# Side-chain requirements of a minibinder against a Micrococcaceae cyclase

The surface covered by the binder was a helical patch on a cyclase from Micrococcaceae, formed by two segments that lie far apart in the sequence. It presented small nonpolar and polar side chains, several acidic residues and an arginine. The binder was a 70-residue miniprotein that faced this patch with its first two helices.

Target sequence, possibly one domain of the protein: MAFSLVLHRVADYDAWRTVYDSVAEAEKDAGVTDQSVHRMADDPDNVLVIHHFNTVAAAKAFFDNPDLKDAMQRAGVQGEPRIEFFE

Starting binder sequence: SRKATKEDLKRLAKIFKTARSSIKDKEKRKELFRAYLLALKAMADGGDPEEVLEAFKKFLREKGIKFEDN

This is the structural model for those sequences.
């Protein structure tokens, strides 16, 4: 069992969420088994996304996929996200 | 040209989701996803949302992909 943490700032949360929700089925096809979205309490445009996977290898493959990297960037993410993998 | 609104994004997302649901082929779904990402980028870069929506629908029609746009 594995999960990833992605922390990034978004330019407009509602716009980002619209795009994020629109690709939910594509993410399941890519191996995401569960997901959650959290807004930083004191800075709500700083967003934490948790994605669950069966293995760390699946998580790393998901984030190495250029289509999904492009999706994150095009959703209005600002700057370089912090991406970490956990068991 | 005007800036994309939340309604423009919802319209684009609906076209994408209905188009995706009409396709079973994984490679065709991947191609559709890439085209969707290009449309999102065009709107984010200040492209005219009506022109972006029309270009995306043209892509779908050229590929024979069914979709809904209300």
């Amino acid at each position: 069992m594995a999960f990833s943490l992605v922390l990034h700032r978004v330019a407009d949360y509602d716009a980002w969420r619209t795009v994020y929700d629109s690709v939910a089925e594509a993410e399941k096809d890519a191996g995401v088994t569960d997901q959650s979205v959290h807004r930083m309490a004191d800075d709500p445009d700083n967003v934490l996304v948790i994605h669950h996977f069966n293995t760390v290898a699946a998580a790393k493959a998901f984030f190495d996929n250029p289509d999904l990297k492009d999706a994150m960037q095009r959703a209005g993410v600002q700057g370089e996200p912090r991406i970490e993998f956990f068991e | 040209s005007r800036k994309a609104t939340k309604e423009d994004l919802k319209r684009l997302a609906k076209i994408f989701k209905t188009a995706r649901s009409s396709i079973k082929d994984k490679e065709k779904r991947k191609e559709l996803f890439r085209a969707y990402l290009l449309a999102l980028k065009a709107m984010a870069d200040g492209g005219d949302p009506e022109e972006v929506l029309e270009a995306f629908k043209k892509f779908l029609r050229e590929k024979g992909i069914k979709f809904e746009d209300n």

All structures and all gains or losses in binding were computational predictions, and none was checked by experiment.

In the starting model, binder helix 1 touched target Asp14, Ser22, Glu25 and Asp29. Helix 2 shared part of this segment and also reached the second, from target Asp67 to Arg74. Each design introduced one mutation into the baseline, meaning the best binder up to that point, and was compared with it.

## Lys41His

Replacing Lys41 in binder helix 2 with histidine was predicted to weaken binding. The lysine had rested against target Arg74, whereas the variant could not be placed on the target with confidence. A short, rigid ring may have suited this site less well than a flexible chain, although no reliable structure supported that inference. The starting binder remained the baseline.

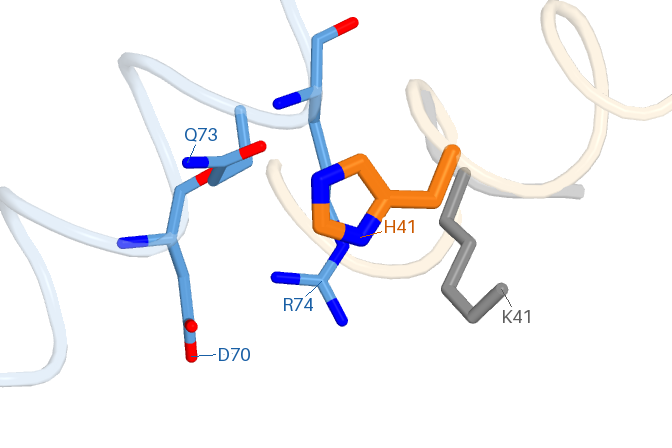
Lys41His is overlaid on the earlier pose, with the old side chain in gray, the new one in orange and target Asp70, Gln73 and Arg74 in blue. Dashes in these pictures mark polar contacts in a single prediction; the text counts only contacts that most of the models share.

## Arg20Tyr

The Arg20Tyr design, altered in helix 1, ranked far better. Arginine had lain against target Glu25 and formed a salt bridge with Asp29. Tyrosine kept the Glu25 contact, extended onto Ala26 and hydrogen-bonded to Asp29. Nearby, binder Phe16 gained packing against target Ser22 and Val23, and binder Ser21 gained a hydrogen bond to target Glu25, while binder Tyr36 lost its packing against Ser22.

The flat ring probably covered the target helix more effectively and helped its neighbors settle, outweighing the lost charge pair. This design became the baseline.

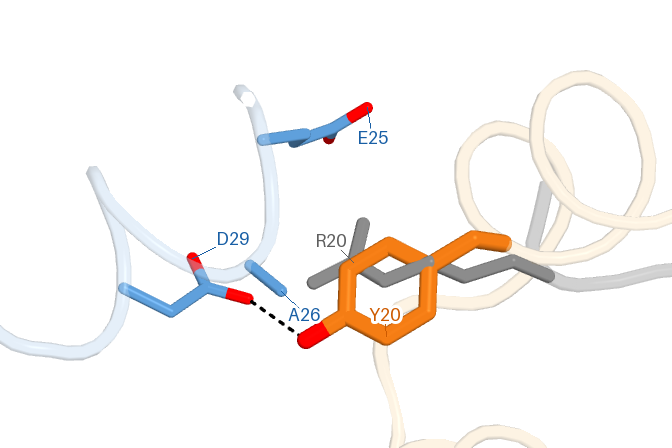
Arg20Tyr is shown with target Glu25, Ala26 and Asp29.

## Phe16Ser

With serine in place of Phe16 in helix 1, the binder came out behind in the prediction. The phenyl ring had covered target Ser22 and Val23, but serine made no lasting contact, and the binder adopted a different pose. Nonpolar bulk here seemed to help position the helix, and Phe16 was retained.

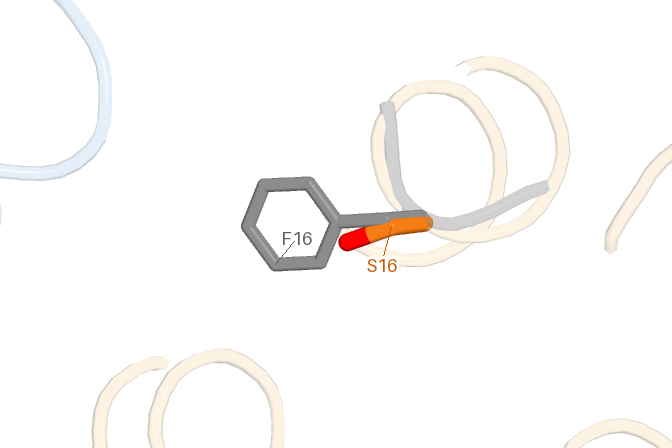
Phe16Ser is shown with the old binder overlaid on the new pose and no target residue near enough to draw.

## Tyr20Leu

Tyr20Leu, in helix 1, was predicted to weaken binding greatly. Leucine still touched target Glu25 but lacked the tyrosine's contact with Ala26 and its hydrogen bond to Asp29. The hydrogen bond from binder Ser21 to target Glu25 also disappeared, as did the contact between binder Leu37 and target Asp70. Hydrophobicity alone appeared insufficient, perhaps because a branched chain lacks the reach and flat face of a ring. The baseline kept Tyr20.

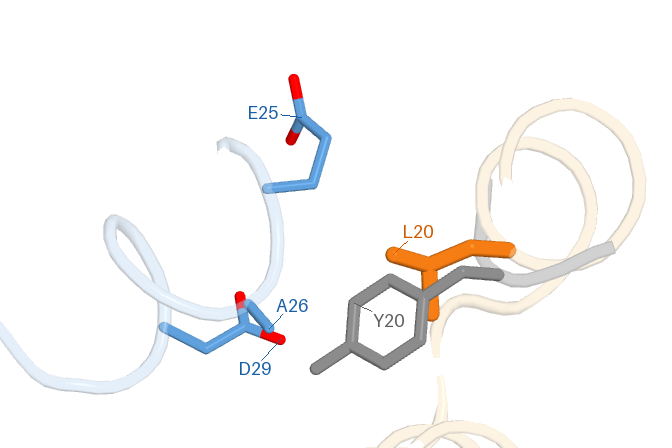
Tyr20Leu is shown beside target Glu25, Ala26 and Asp29.

## Leu40Gln

Changing Leu40 in helix 2 to glutamine gave a design that ranked far worse. Leucine had contacted target Val19 and Arg74, spanning the two segments of the site. The variant sat differently, with glutamine against target His8 and hydrogen-bonded to Trp16. A polar amide is costly to bury against nonpolar atoms, which may explain why the original arrangement was lost. The mutation was discarded.

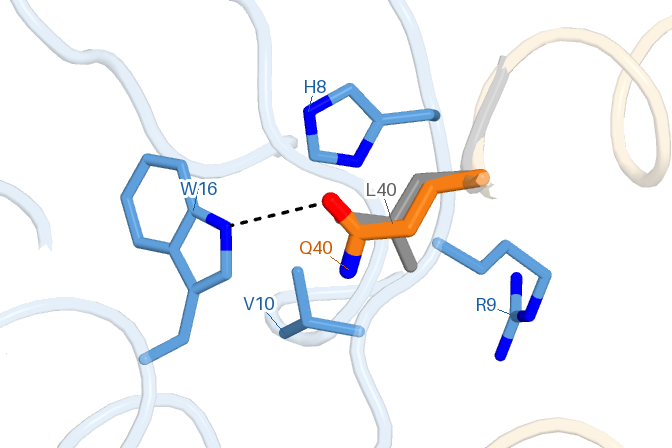
Leu40Gln is shown near target His8, Arg9, Val10 and Trp16, with the old binder overlaid on the new pose.

## Arg29Glu

The charge reversal Arg29Glu, in helix 2, came out far behind in the prediction. In the baseline, binder Arg29 formed salt bridges with target Glu25 and Asp29, while the variant had no reliable bound orientation. Glutamate would have put a third carboxylate beside those two, so attraction probably gave way to repulsion. Arg29 stayed in place.

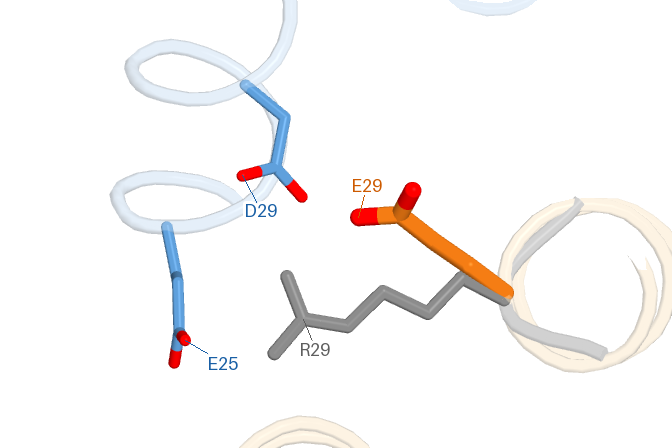
Arg29Glu is overlaid on the earlier pose beside target Glu25 and Asp29.

## Phe33Pro

Proline in place of Phe33 in helix 2 ranked far worse. The phenylalanine had lain across target Val23, Ala26, Asp67 and Leu68, and no dependable complex was obtained for the variant. Proline removes the aromatic surface and also lacks the backbone amide hydrogen needed within a helix. Either effect could have contributed, and the baseline was unchanged.

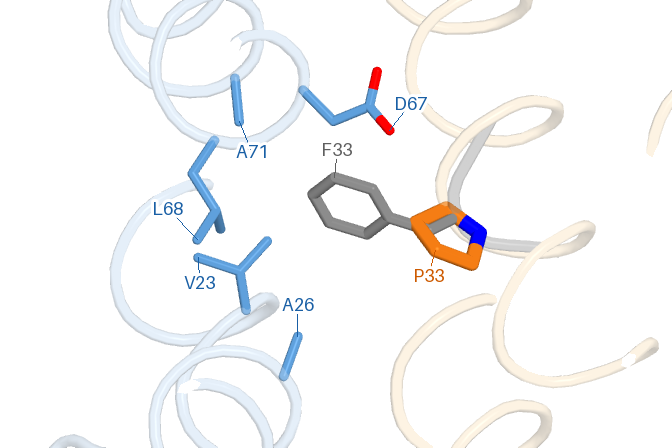
Phe33Pro is overlaid on the earlier pose with target Val23, Ala26, Asp67, Leu68 and Ala71.

## Leu38Asn

Leu38Asn, in helix 2, was predicted to strengthen binding. Neither residue made a persistent contact with the target, and the only contact gained was between binder Tyr36 and target Val23. An indirect adjustment of the helix was possible, but the contacts did not clearly explain the result. Asn38 joined Tyr20 in the new baseline.

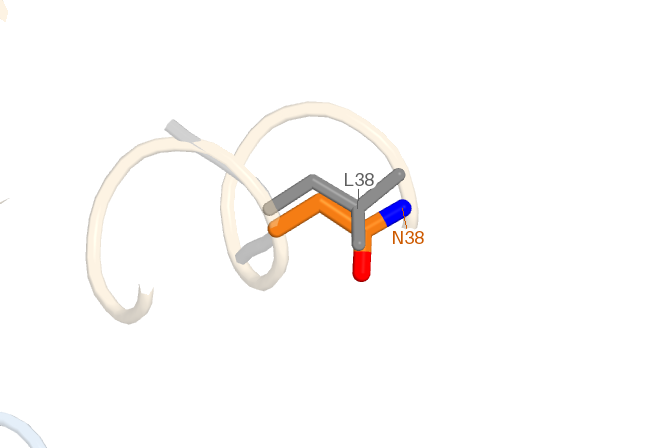
Leu38Asn is shown with no target residue close enough to draw.

## Phe33Trp

Enlarging Phe33 in helix 2 to tryptophan left the design far behind in the prediction. In this baseline, phenylalanine touched target Val23, Ala26, Asp67, Leu68 and Ala71. Tryptophan retained Val23, Ala26 and Ala71 but lost Asp67 and Leu68. Binder Lys17 also parted from target Ser22, and binder Leu37 from target Asp70. The larger ring probably fitted poorly between the target segments and disturbed the surrounding packing. Phe33 was kept.

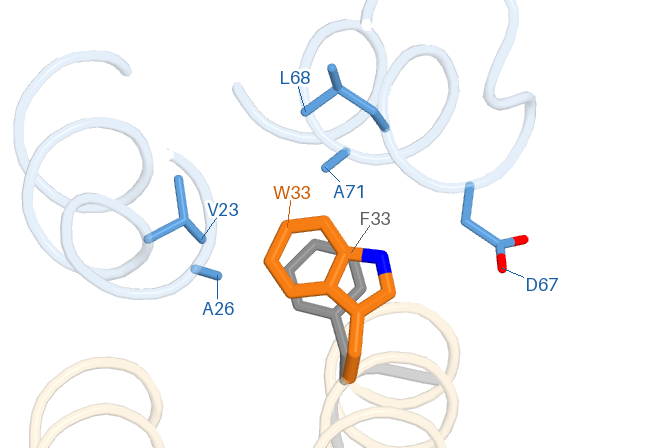
Phe33Trp is shown among target Val23, Ala26, Asp67, Leu68 and Ala71.

## Lys6Leu

The Lys6Leu mutation, early in helix 1, ranked better. In the baseline, lysine lay against target Asp12 and formed a salt bridge with it, whereas leucine rested on target Asp14 and Ala15. Exposed salt bridges often contribute little because water competes for both charges, so a compact nonpolar contact beside the alanine may have been worth more. Leu6 was carried forward with Tyr20 and Asn38.

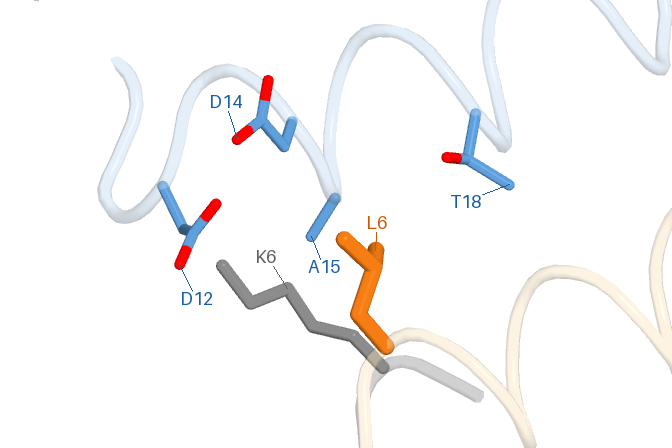
Lys6Leu is shown with target Asp12, Asp14, Ala15 and Thr18.

## Leu37Trp

Substituting tryptophan for Leu37 in helix 2 was predicted to weaken binding. Leucine had contacted target Asp67, Asp70 and Ala71, and tryptophan exchanged Asp67 for Arg74. Further away, binder Leu6 lost target Ala15, binder Tyr20 lost its packing against target Asp29, and binder Arg29 lost its salt bridge to target Glu25. These scattered losses suggested that the added bulk unsettled the wider interface, and the mutation was not kept.

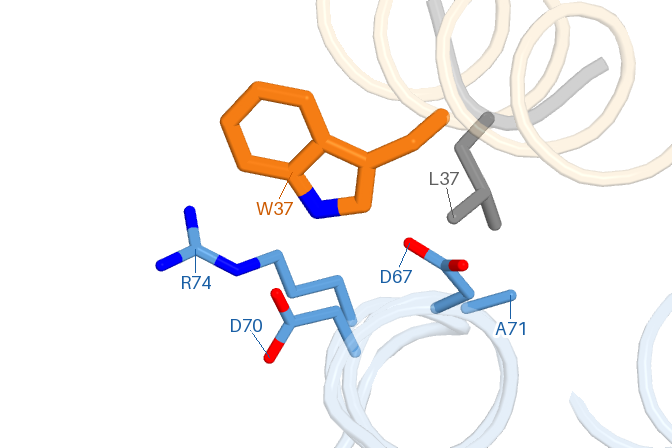
Leu37Trp is shown beside target Asp67, Asp70, Ala71 and Arg74.

## Lys41Gln

Lys41Gln, in helix 2, ranked about level with the baseline. Lysine had touched target Arg74, bringing two positive charges together. Glutamine preserved the packing and added a hydrogen bond to that arginine. Binder Leu37 also gained a backbone hydrogen bond to Arg74, and binder Lys24 a salt bridge with target Glu25. These polar contacts may have done little more than replace interactions with water. The baseline retained Lys41.

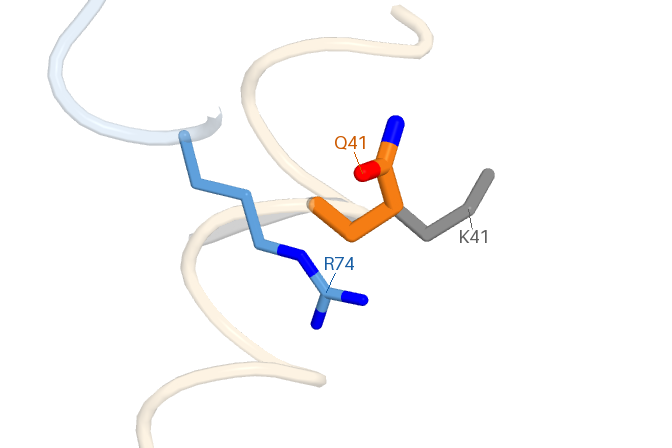
Lys41Gln is shown next to target Arg74.

## Tyr20Phe

Removing a hydroxyl from helix 1 through Tyr20Phe left predicted binding essentially unchanged. Phenylalanine still covered target Glu25 and Ala26 but neither touched Asp29 nor hydrogen-bonded to it. Set beside the much poorer rankings of arginine and leucine, this result implied that the aromatic ring supplied most of the benefit. Tyr20 remained in the baseline.

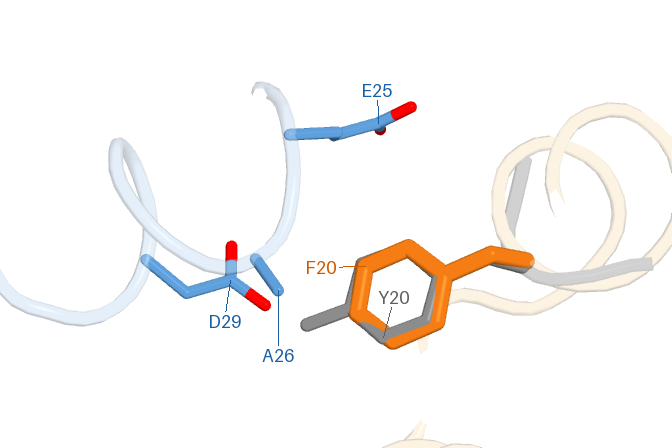
Tyr20Phe is shown with target Glu25, Ala26 and Asp29.

## Leu9Ser

The design carrying Leu9Ser in helix 1 came out behind in the prediction. Leucine had covered target Ala15, Thr18 and Val19, whereas serine only grazed Thr18. All three target residues offer methyl groups, and serine was probably too short and too polar to make use of them. Leu9 was retained.

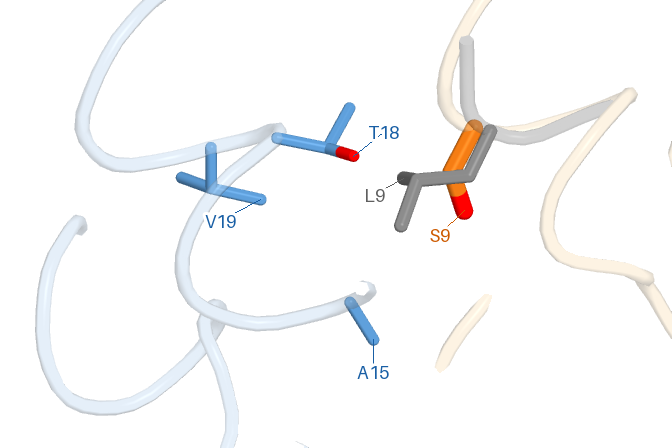
Leu9Ser is shown beside target Ala15, Thr18 and Val19.

## Lys17Gln

Exchanging Lys17 in helix 1 for glutamine made no clear difference to the ranking. Both side chains lay against target Ser22, which suggested that this contact did not depend on a positive charge. The baseline stayed as it was.

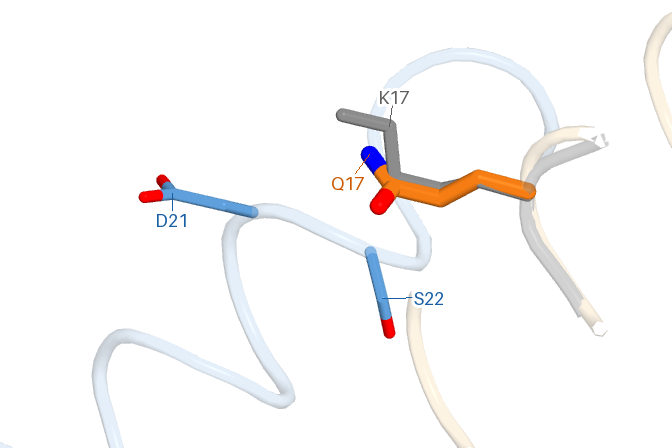
Lys17Gln is shown near target Asp21 and Ser22.

## Lys41Arg

Arginine in place of Lys41 in helix 2 came out roughly even in the prediction. Like lysine, it rested against target Arg74 despite their shared charge, and it added a salt bridge to target Asp70. As with glutamine, an extra polar interaction at this position brought no evident advantage, so the mutation was not adopted.

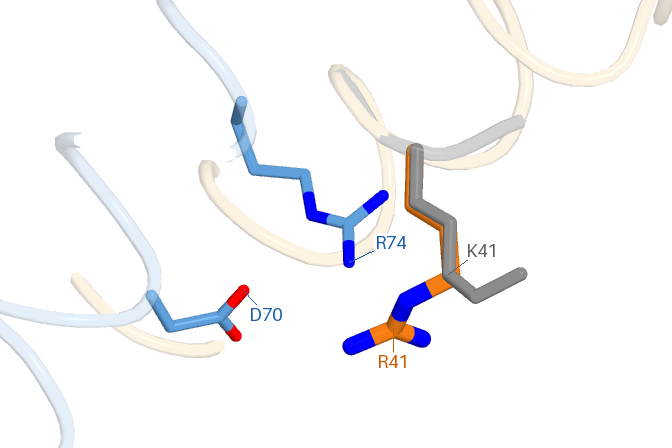
Lys41Arg is shown with target Asp70 and Arg74.

## Leu6Phe

Leu6Phe, in helix 1, ranked worse than the baseline. Both residues touched target Asp14 and Ala15, so the contacts did not account for the difference. The rigid ring may have fitted this surface less comfortably than leucine, which was kept.

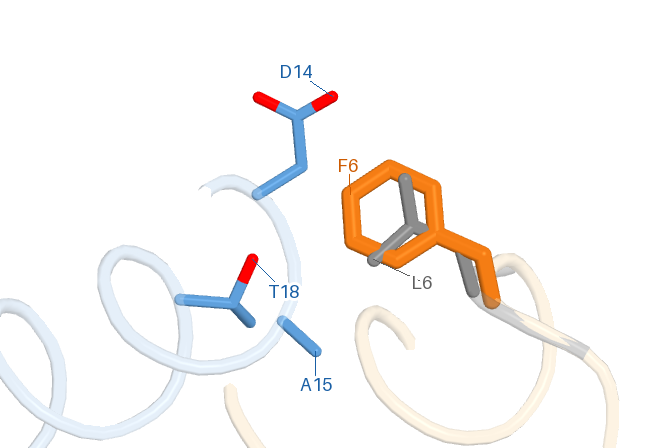
Leu6Phe is shown beside target Asp14, Ala15 and Thr18.

## Lys6Leu, Arg20Tyr and Leu38Asn together

The best design overall carried Lys6Leu, Arg20Tyr and Leu38Asn. It ranked far better than the starting binder, and its interface was predicted with confidence.

Final binder sequence: SRKATLEDLKRLAKIFKTAYSSIKDKEKRKELFRAYLNALKAMADGGDPEEVLEAFKKFLREKGIKFEDN

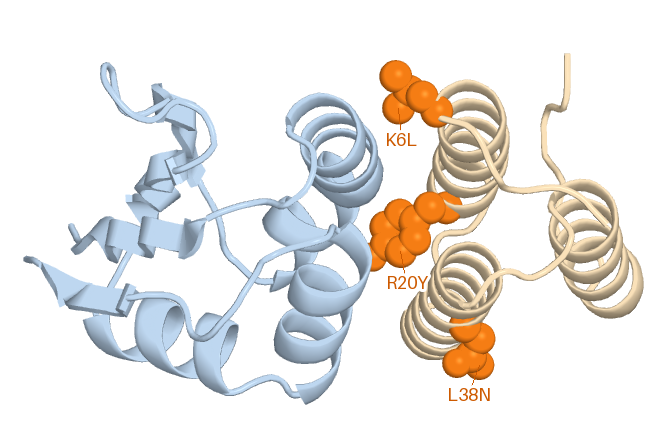
The final complex is shown with the target in pale blue, the binder in pale orange and the side chains introduced by Lys6Leu, Arg20Tyr and Leu38Asn as orange spheres.

## What the predictions favored on this surface

Although the site was rich in acidic residues, the predictions mainly favored nonpolar side chains of the appropriate shape. In binder helix 1, position 20 called for an aromatic ring over target Glu25 and Ala26, with tyrosine and phenylalanine about equivalent. Phenylalanine was preferred to serine at position 16, against target Ser22 and Val23. Leucine was the best residue tried at positions 6 and 9, along the target stretch from Asp14 to Val19.

In helix 2, binder Phe33 and Leu40 spanned the two target segments, while Leu37 covered target Asp67, Asp70 and Ala71. The clearest charge preference was for binder Arg29 opposite target Glu25 and Asp29. Binder positions 17 and 41 were more permissive, both accepting lysine or glutamine and the latter also arginine. Asparagine was favored over leucine at position 38, away from the contact surface, for reasons that remained uncertain.

The predictions argued against polar replacements at binder positions 9, 16 and 40, larger aromatic residues at 6, 33 and 37, and arginine or leucine at 20. They also disfavored glutamate at 29, proline at 33 and histidine at 41. Overall, they favored closely fitted packing along both helices with an arginine facing the acidic pair, while extra polar contacts at position 41 offered no clear return.